# Nanobody variants against ribonuclease Z

The target is bacterial ribonuclease Z.

Target sequence: MSIELLNGNTLVFKVSENGEIGDLNVEGEVVNFVADMLDVNTEVIHLIKNNLIKFGESIYKRKGSFVIVSKISFDDSLNIVPTMQEAFDFIEMEEIERQLEL

Starting nanobody, numbered sequentially along the chain: EVQLVESGGGVVQPGGSLRLSCAASGFTFFLNDFYWYRQAAGIERELIASIDVFGDPFYVKSVKGRFTISRDNSENTMYLQMNSLRAEDTGLYYCAKSKLTLNFLNFPPSKDDLYWGQGTLVTVSS

Here is the predicted structure of the unmutated complex.
């Protein structure tokens, strides 16, 4: 299980093939989240999907962004992209959008 | 260092109320589920309530309708409001958090995988 804090405000966490996430005891302010789900198949996605949706809602309520990295586009309400680079690009775009709405 | 500090215990008559608090530090509060356990004399600690990262509560049957768990992410504090207290509610009350964060699978944690507070004593007697 790997956990990365990038640019000081975005946390990348890996979801294991079993749907488990390790300890996310991070220092500093984290506002954006990326779930690396490249190893997660459709059966496990089904088990955690509703909680992924709820988690995303809670992050956006706190004015952050939540993006999932997966080759499987399993829900229209979630921001799912096939690569880590696209996840960071998506977050950058949303950060700009939030600044303009202030 | 993970710290969980309970407060609010005391002596109360049957039918009375108490509000327990759990002040937390040393970890990212809003990413964690929280639990209240109770230990009566001669019995293992038992789960009585939990609250997930979304604020959704769970209660065991013996306390449902009488106890309310809540969290205040801005104060890094979890609460347990206990109403209609009974003699069988007497015990040490512990707050706890899992060593694992973001439990998307909704499995209850093993007791071996919890950080524990020190406990606060609740006594319900006439």
């Amino acid at each position: 299980m790997s956990i990365e804090l990038l640019n000081g405000n975005t946390l990348v966490f890996k979801v294991s093939e079993n749907g488990e996430i390790g300890d996310l005891n991070v220092e500093g302010e984290v506002v954006n989240f990326v779930a690396d789900m490249l190893d997660v198949n459709t059966e496990v996605i089904h088990l955690i999907k509703n909680n992924l949706i709820k988690f995303g809602e809670s992050i956006y309520k706190r004015k952050g962004s939540f993006v999932i990295v997966s080759k499987i586009s399993f829900d229209d309400s979630l921001n799912i992209v096939p690569t880590m680079q696209e996840a960071f690009d998506f977050i950058e775009m949303e950060e700009i959008e939030r600044q303009l709405e202030l | 260092e993970v710290q969980l500090v309970e407060s609010g215990g005391g002596v109360v008559q049957p039918g009375g109320s108490l509000r327990l608090s759990c002040a937390a530090s040393g970890f990212t509060f809003f990413l964690n589920d929280f639990y209240w356990y109770r230990q009566a004399a001669g019995i293992e600690r038992e789960l009585i309530a939990s609250i997930d990262v979304f604020g959704d509560p769970f209660y065991v049957k013996s306390v449902k309708g009488r106890f309310t768990i809540s969290r205040d992410n801005s104060e890094n504090t979890m609460y347990l409001q206990m109403n209609s207290l009974r003699a069988e509610d007497t015990g040490l009350y512990y707050c706890a958090k899992s060593k694992l964060t973001l439990n998307f699978l909704n499995f209850p944690p093993s007791k071996d995988d919890l950080y524990w507070g020190q406990g606060t004593l609740v006594t319900v007697s006439s």

All structures and binding outcomes here are computed predictions, and none has been measured.

## Step 1: position 27

The edit is F to M at position 27, in the binder's CDR1, where F27 only grazes target N25. The swap is predicted to be tolerated, with no gain, and the starting design remains the baseline. M27 grazes the same residue, which suggests that neither side chain contributes much.

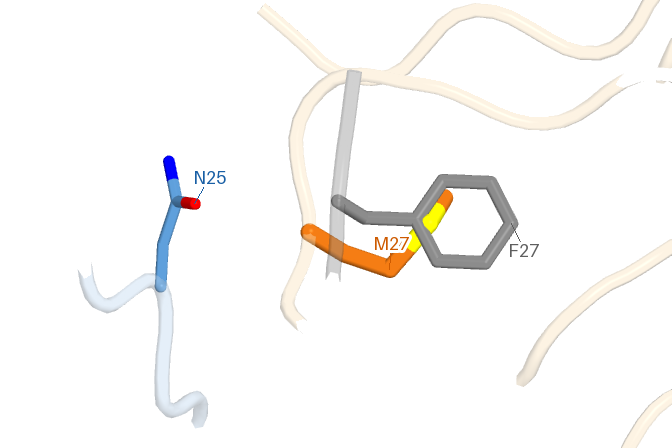
F to M at position 27 beside target N25, with the old side chain gray, the new one orange and the target's residues blue. Dashes in these pictures mark polar contacts in a single prediction; the text follows the consensus of the predictions, so the two can differ.

## Step 2: position 105

The edit is L to G at position 105, in CDR3. Binder L105 rests against target G19 and I48. The modelled interface deteriorates, and the baseline stays. The variant cannot be placed reliably on the target. Glycine probably gives up a hydrophobic contact and may also loosen the loop.

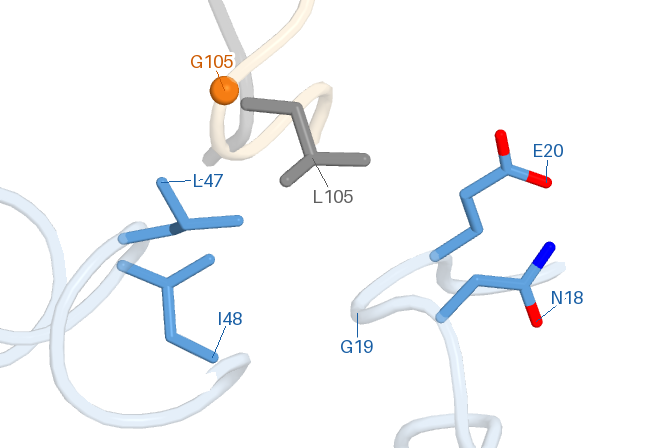
L to G at position 105, with target G19, L47 and I48.

## Step 3: positions 30 and 100

This step combines F to D at position 30 with L to I at position 100. In CDR1, F30 lies against target F33, I59 and R62, while L100 in CDR3 brushes target I21. The pair is expected to reduce affinity sharply and is dropped. No dependable pose emerges. A carboxylate on a largely hydrophobic patch is a plausible cause, though this step cannot separate the edits.

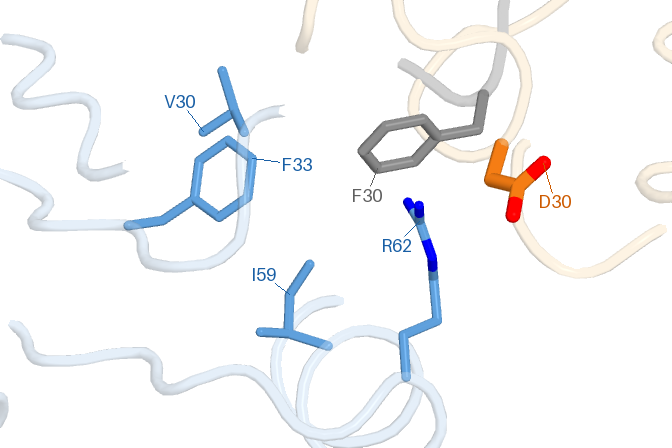
F to D at position 30, with target F33, I59 and R62.

## Step 4: positions 31 and 104

The edits are L to Y at position 31 and F to Y at position 104. Binder L31 touches target F33 and F55. Binder F104 sits among target I21, I48, N51, L52 and F55, with its backbone hydrogen-bonded to N51. The modelled interaction gets much weaker, so neither edit is kept. The new binding geometry is uncertain. Either tyrosine could crowd its site or bury an unpaired hydroxyl.

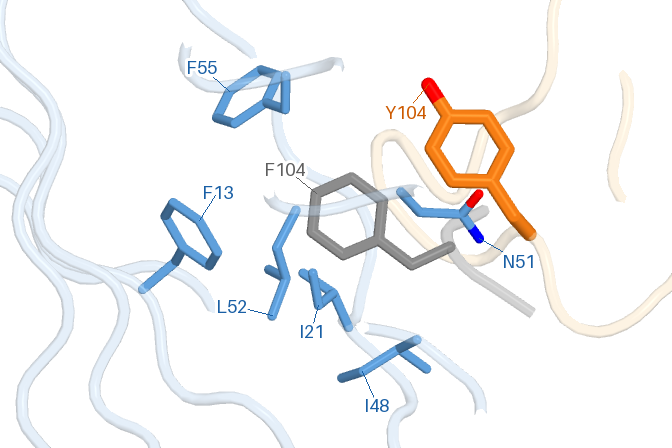
F to Y at position 104, among target I21, I48, N51, L52 and F55.

## Step 5: position 31

Here the edit is L to F at position 31, the CDR1 leucine that meets target F33 and F55. The variant is expected to be a weaker binder, and leucine stays. There is no reliable pose to inspect, but since phenylalanine is also hydrophobic, size or shape is the likelier problem.

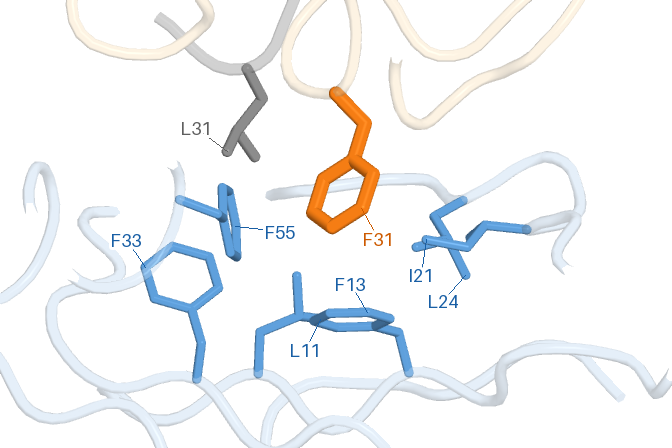
L to F at position 31, with target F33, F55 and nearby residues.

## Step 6: position 54

The edit is F to H at position 54, in CDR2. Binder F54 lies along a target helix at N51, K54 and F55. Histidine is predicted to be damaging and is not adopted. Its contacts cannot be assigned with confidence, but a smaller, more polar ring may cover this surface less well.

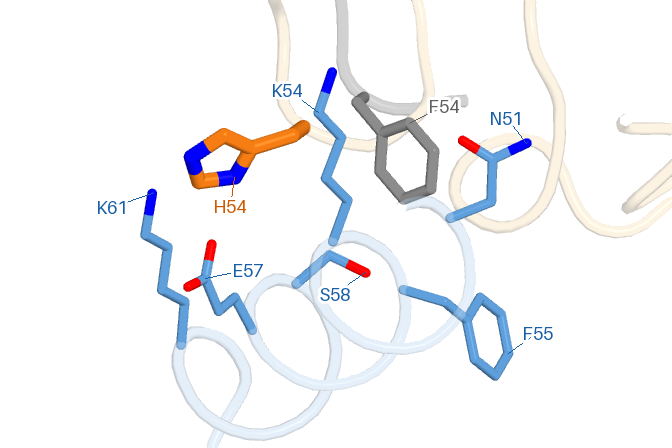
F to H at position 54, with target N51, K54 and F55.

## Step 7: position 30

The edit is F to S at position 30, whose ring contacts target F33, I59 and R62. The modelled interface deteriorates severely, and the baseline is unchanged. The prediction settles on no trustworthy pose. Serine is uncharged, so losing the large hydrophobic ring appears costly even without the charge introduced in step 3.

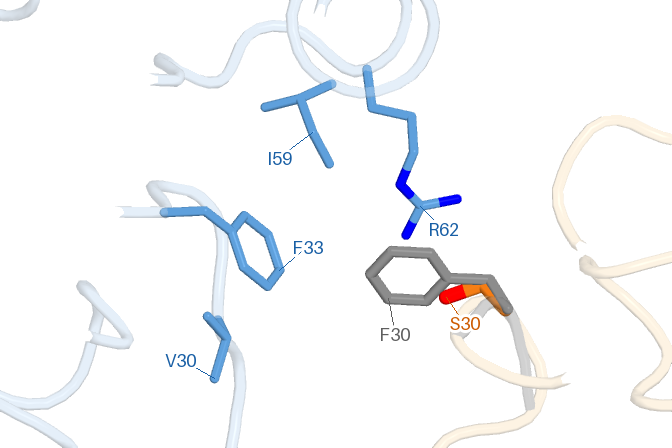
F to S at position 30, with the variant overlaid on the baseline's pose near target F33, I59 and R62.

## Step 8: position 28

The edit is T to I at position 28, in CDR1, where T28 hydrogen-bonds to the backbone of target V26. The modelled interface improves, and this variant becomes the baseline. I28 bonds to V26 backbone to backbone, and also nestles against target V26 and V30. Isoleucine is branched like threonine but wholly nonpolar, which probably suits these valines better.

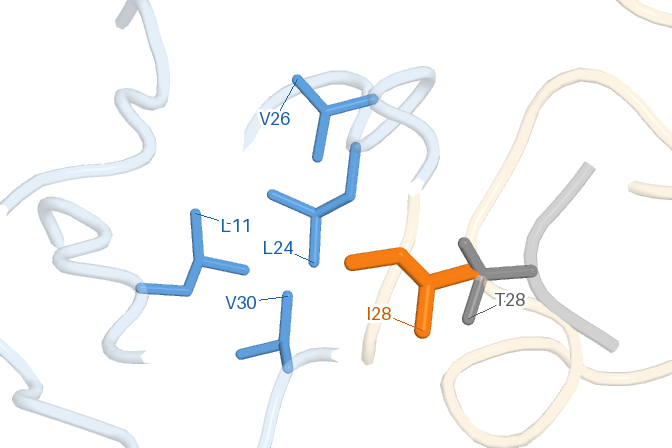
T to I at position 28, with target L11, L24, V26 and V30.

## Step 9: position 53

The edit is V to L at position 53, a CDR2 residue with no consistent target contact. It is expected to enhance affinity and joins I28 in the baseline. L53 reaches target F55, so the longer side chain likely closes a gap beside that aromatic ring.

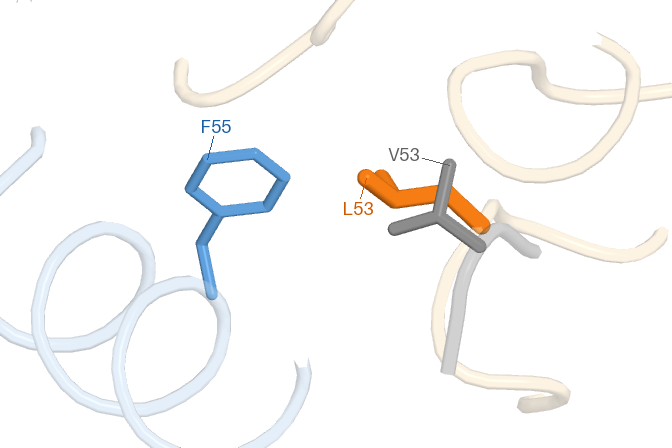
V to L at position 53, with target F55.

## Step 10: position 54

The edit is F to T at position 54, where the ring meets target N51, K54 and F55. The modelled interaction gets weaker, and phenylalanine is retained.

T54 touches only target K54, and the binder shifts. Its I28, F30 and L31 pick up target F33, S58 and I59, respectively. However, binder D56 loses its salt bridge to target K54, and binder L102 leaves target F13 and F55. Together with step 6, this suggests that a large nonpolar ring helps seat the binder on the helix.

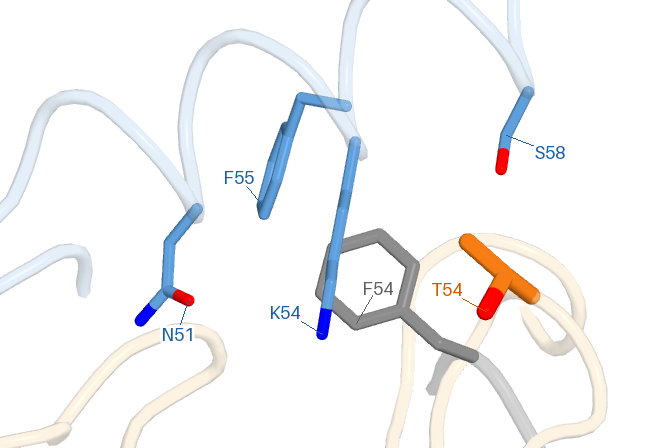
F to T at position 54, with target N51, K54, F55 and S58.

## Step 11: position 105

The edit is L to F at position 105. In the current baseline, L105 contacts target G19, E20, L47 and I48. The change is predicted to be highly damaging and is discarded. F105 keeps G19, L47 and I48, but both it and binder F107 lose target E20. These modest changes do not fully explain so large an effect. Since glycine also fares poorly, the site seems to prefer leucine's intermediate size.

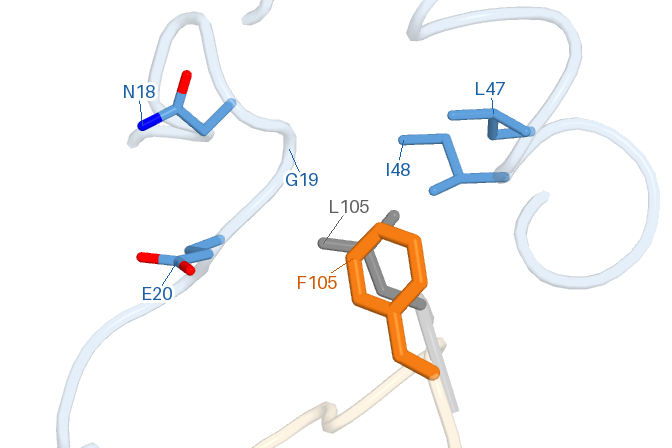
L to F at position 105, with target G19, E20, L47 and I48.

## Step 12: position 30

The edit is again F to S at position 30, now on a baseline carrying I28 and L53. F30 still rests on target F33, I59 and R62. The variant is expected to be a far weaker binder and is set aside. As before, it has no reliable pose, so the added hydrophobic contacts apparently cannot stand in for this ring.

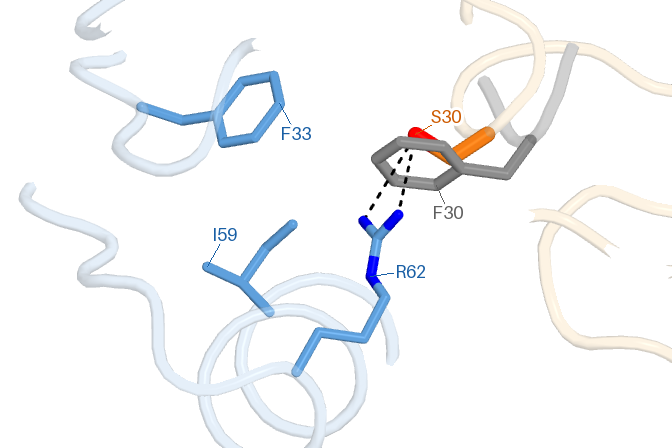
F to S at position 30, with target F33, I59 and R62.

## Step 13: positions 106 and 107

This step pairs N to G at position 106 with F to K at position 107, both in CDR3. In the baseline, N106 only skims target N51, and F107 leans on target E20. Together the edits are predicted to be advantageous, and both enter the baseline.

K107 forms a salt bridge with target E20, G106 has no lasting contact, and binder L105 no longer touches E20. Lysine plausibly suits the acidic residue better than a ring does, and glycine may ease the loop's turn, but neither edit is tested alone.

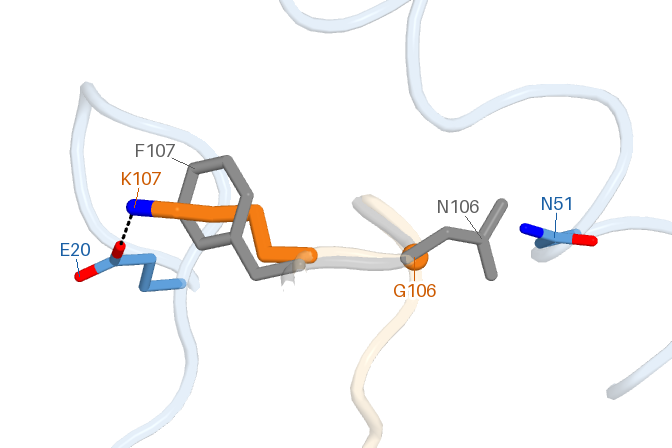
N to G at position 106 and F to K at position 107, with target E20 and N51.

## Step 14: position 56

The edit is D to S at position 56, in CDR2, where D56 forms a salt bridge with target K54. Predicted affinity is essentially unchanged, and the baseline keeps aspartate. S56 makes no persistent contact. The bridge seems to add little, perhaps because pairing the charges only just repays the cost of displacing their water.

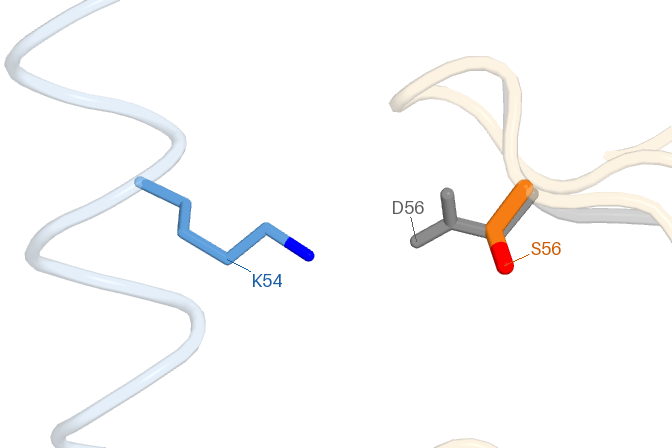
D to S at position 56, with target K54.

## Step 15: position 97

The edit is K to L at position 97, at the base of CDR3. K97 makes only glancing contact with target D23 and N25. The modelled interaction gets far weaker, so lysine stays.

L97 does not engage the target. Binder L102 gains contact with target L24, but backbone hydrogen bonds disappear between binder K99 and target D23, and between binder T101 and target G22. The lysine may hold CDR3 in shape or complement the charge of D23, roles that its slight contact would understate.

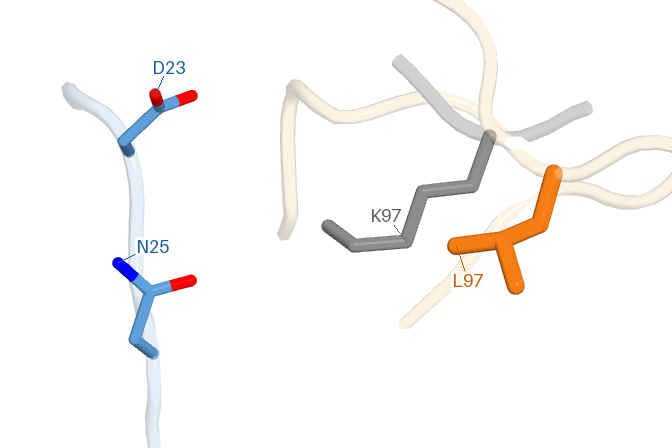
K to L at position 97, with target D23 and N25.

## Step 16: position 26

The edit is G to K at position 26, in CDR1, where G26 brushes target N25 and E27. The modelled interface holds about level, and the baseline stands. K26 lies against target E27 without forming a salt bridge, and such a peripheral contact is probably worth little.

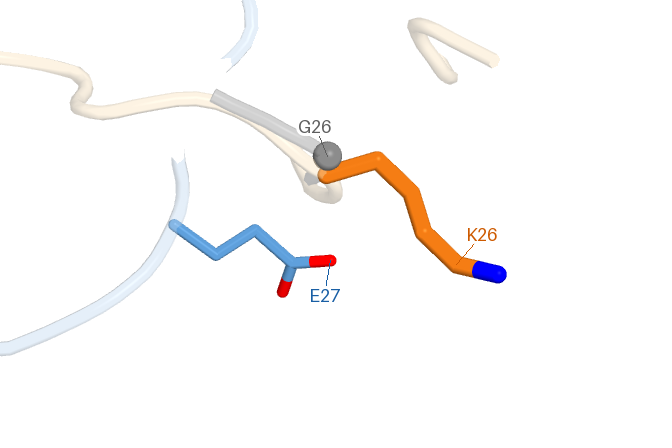
G to K at position 26, with target E27.

## Step 17: position 102

The edit is L to Y at position 102, a CDR3 leucine tucked among target F13, I21 and F55. It is expected to reduce affinity greatly and is not carried forward.

Y102 merely skims target E20, I21 and N51. Binder F104 gains a backbone hydrogen bond to target G19 but loses target F13. Binder I28 loses its bond to target V26, and binder F54 leaves target N51. Tyrosine is likely too large or too polar for the pocket, disturbing contacts across the CDRs.

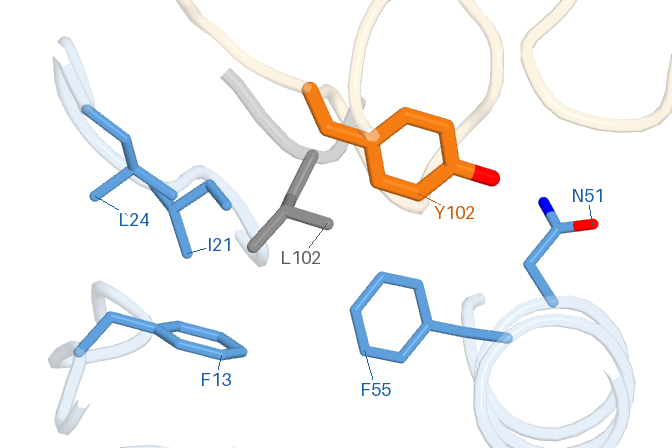
L to Y at position 102, with target F13, I21, N51 and F55.

## Step 18: positions 30 and 104

The edits are F to R at position 30 and F to L at position 104. Binder F30 covers target F33, I59 and R62, while binder F104 contacts target F13, I21, I48, N51, L52 and F55. The modelled interface deteriorates markedly, and neither edit is kept.

R30 hydrogen-bonds to the backbone of target V30 and keeps F33 and R62, but loses I59 and brings its positive charge close to that of R62. L104 retains the backbone bond to target N51 but loses F13 and F55. Elsewhere, binder G26 gains a hydrogen bond to target E27, and binder T101 loses its backbone pairing with target G22. Charge repulsion and poorer pocket filling could both contribute.

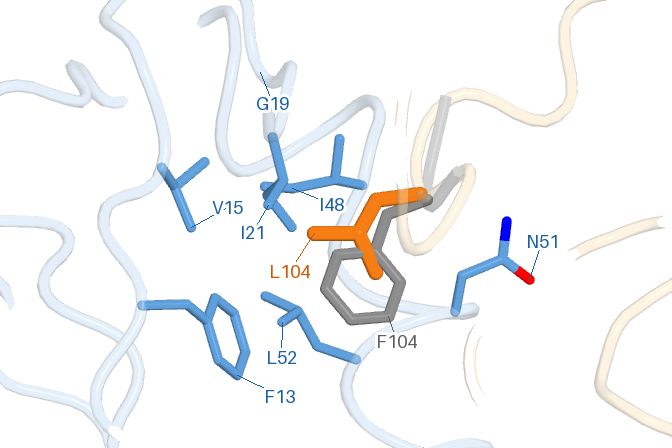
F to L at position 104, with target F13, I21, I48, N51 and L52.

## The resulting design

The best design is the baseline from step 13, which carries T to I at position 28, V to L at position 53, N to G at position 106 and F to K at position 107. It is expected to be a much stronger binder than the starting nanobody, and its interface is predicted with confidence.

Final sequence: EVQLVESGGGVVQPGGSLRLSCAASGFIFFLNDFYWYRQAAGIERELIASIDLFGDPFYVKSVKGRFTISRDNSENTMYLQMNSLRAEDTGLYYCAKSKLTLNFLGKPPSKDDLYWGQGTLVTVSS

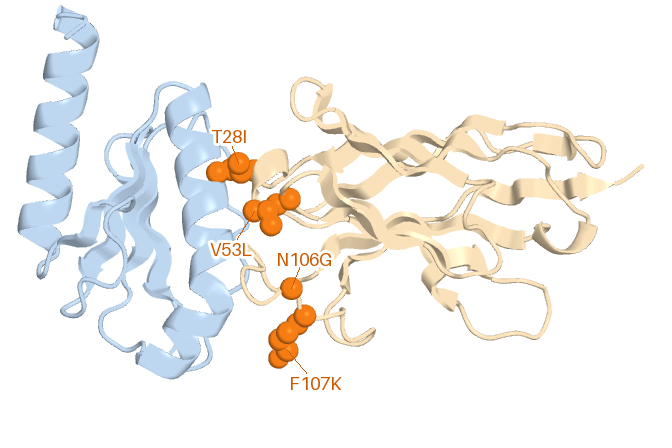
The whole final complex, with the target pale blue, the binder pale orange and the side chains that differ from the start as orange spheres.

## What this target wants from a binder

The predictions favor closely fitted hydrophobic side chains over the target surface around F13, I21, F33, I48 and F55. On the binder, that means phenylalanine at 30 and 54, leucine at 31, 102 and 105, and the added nonpolar reach of I28 and L53. Binder F104 sits centrally and looks worth keeping, although it is never edited alone.

Among polar features, the predictions favor keeping binder K97 and the backbone hydrogen bonds between CDR3 and the target loop from I21 to L24. Binder Y115 also bonds to target D23 and N25, but is untested. Lysine at 107, opposite target E20, is favored in combination with glycine at 106. Binder positions 26, 27 and 56 accept the substitutions tried with little predicted effect.

The edits to avoid, by these predictions, are small or polar residues at binder positions 30 and 54, leucine at 97, glycine at 105, and aromatic rings in place of the leucines at 31, 102 and 105.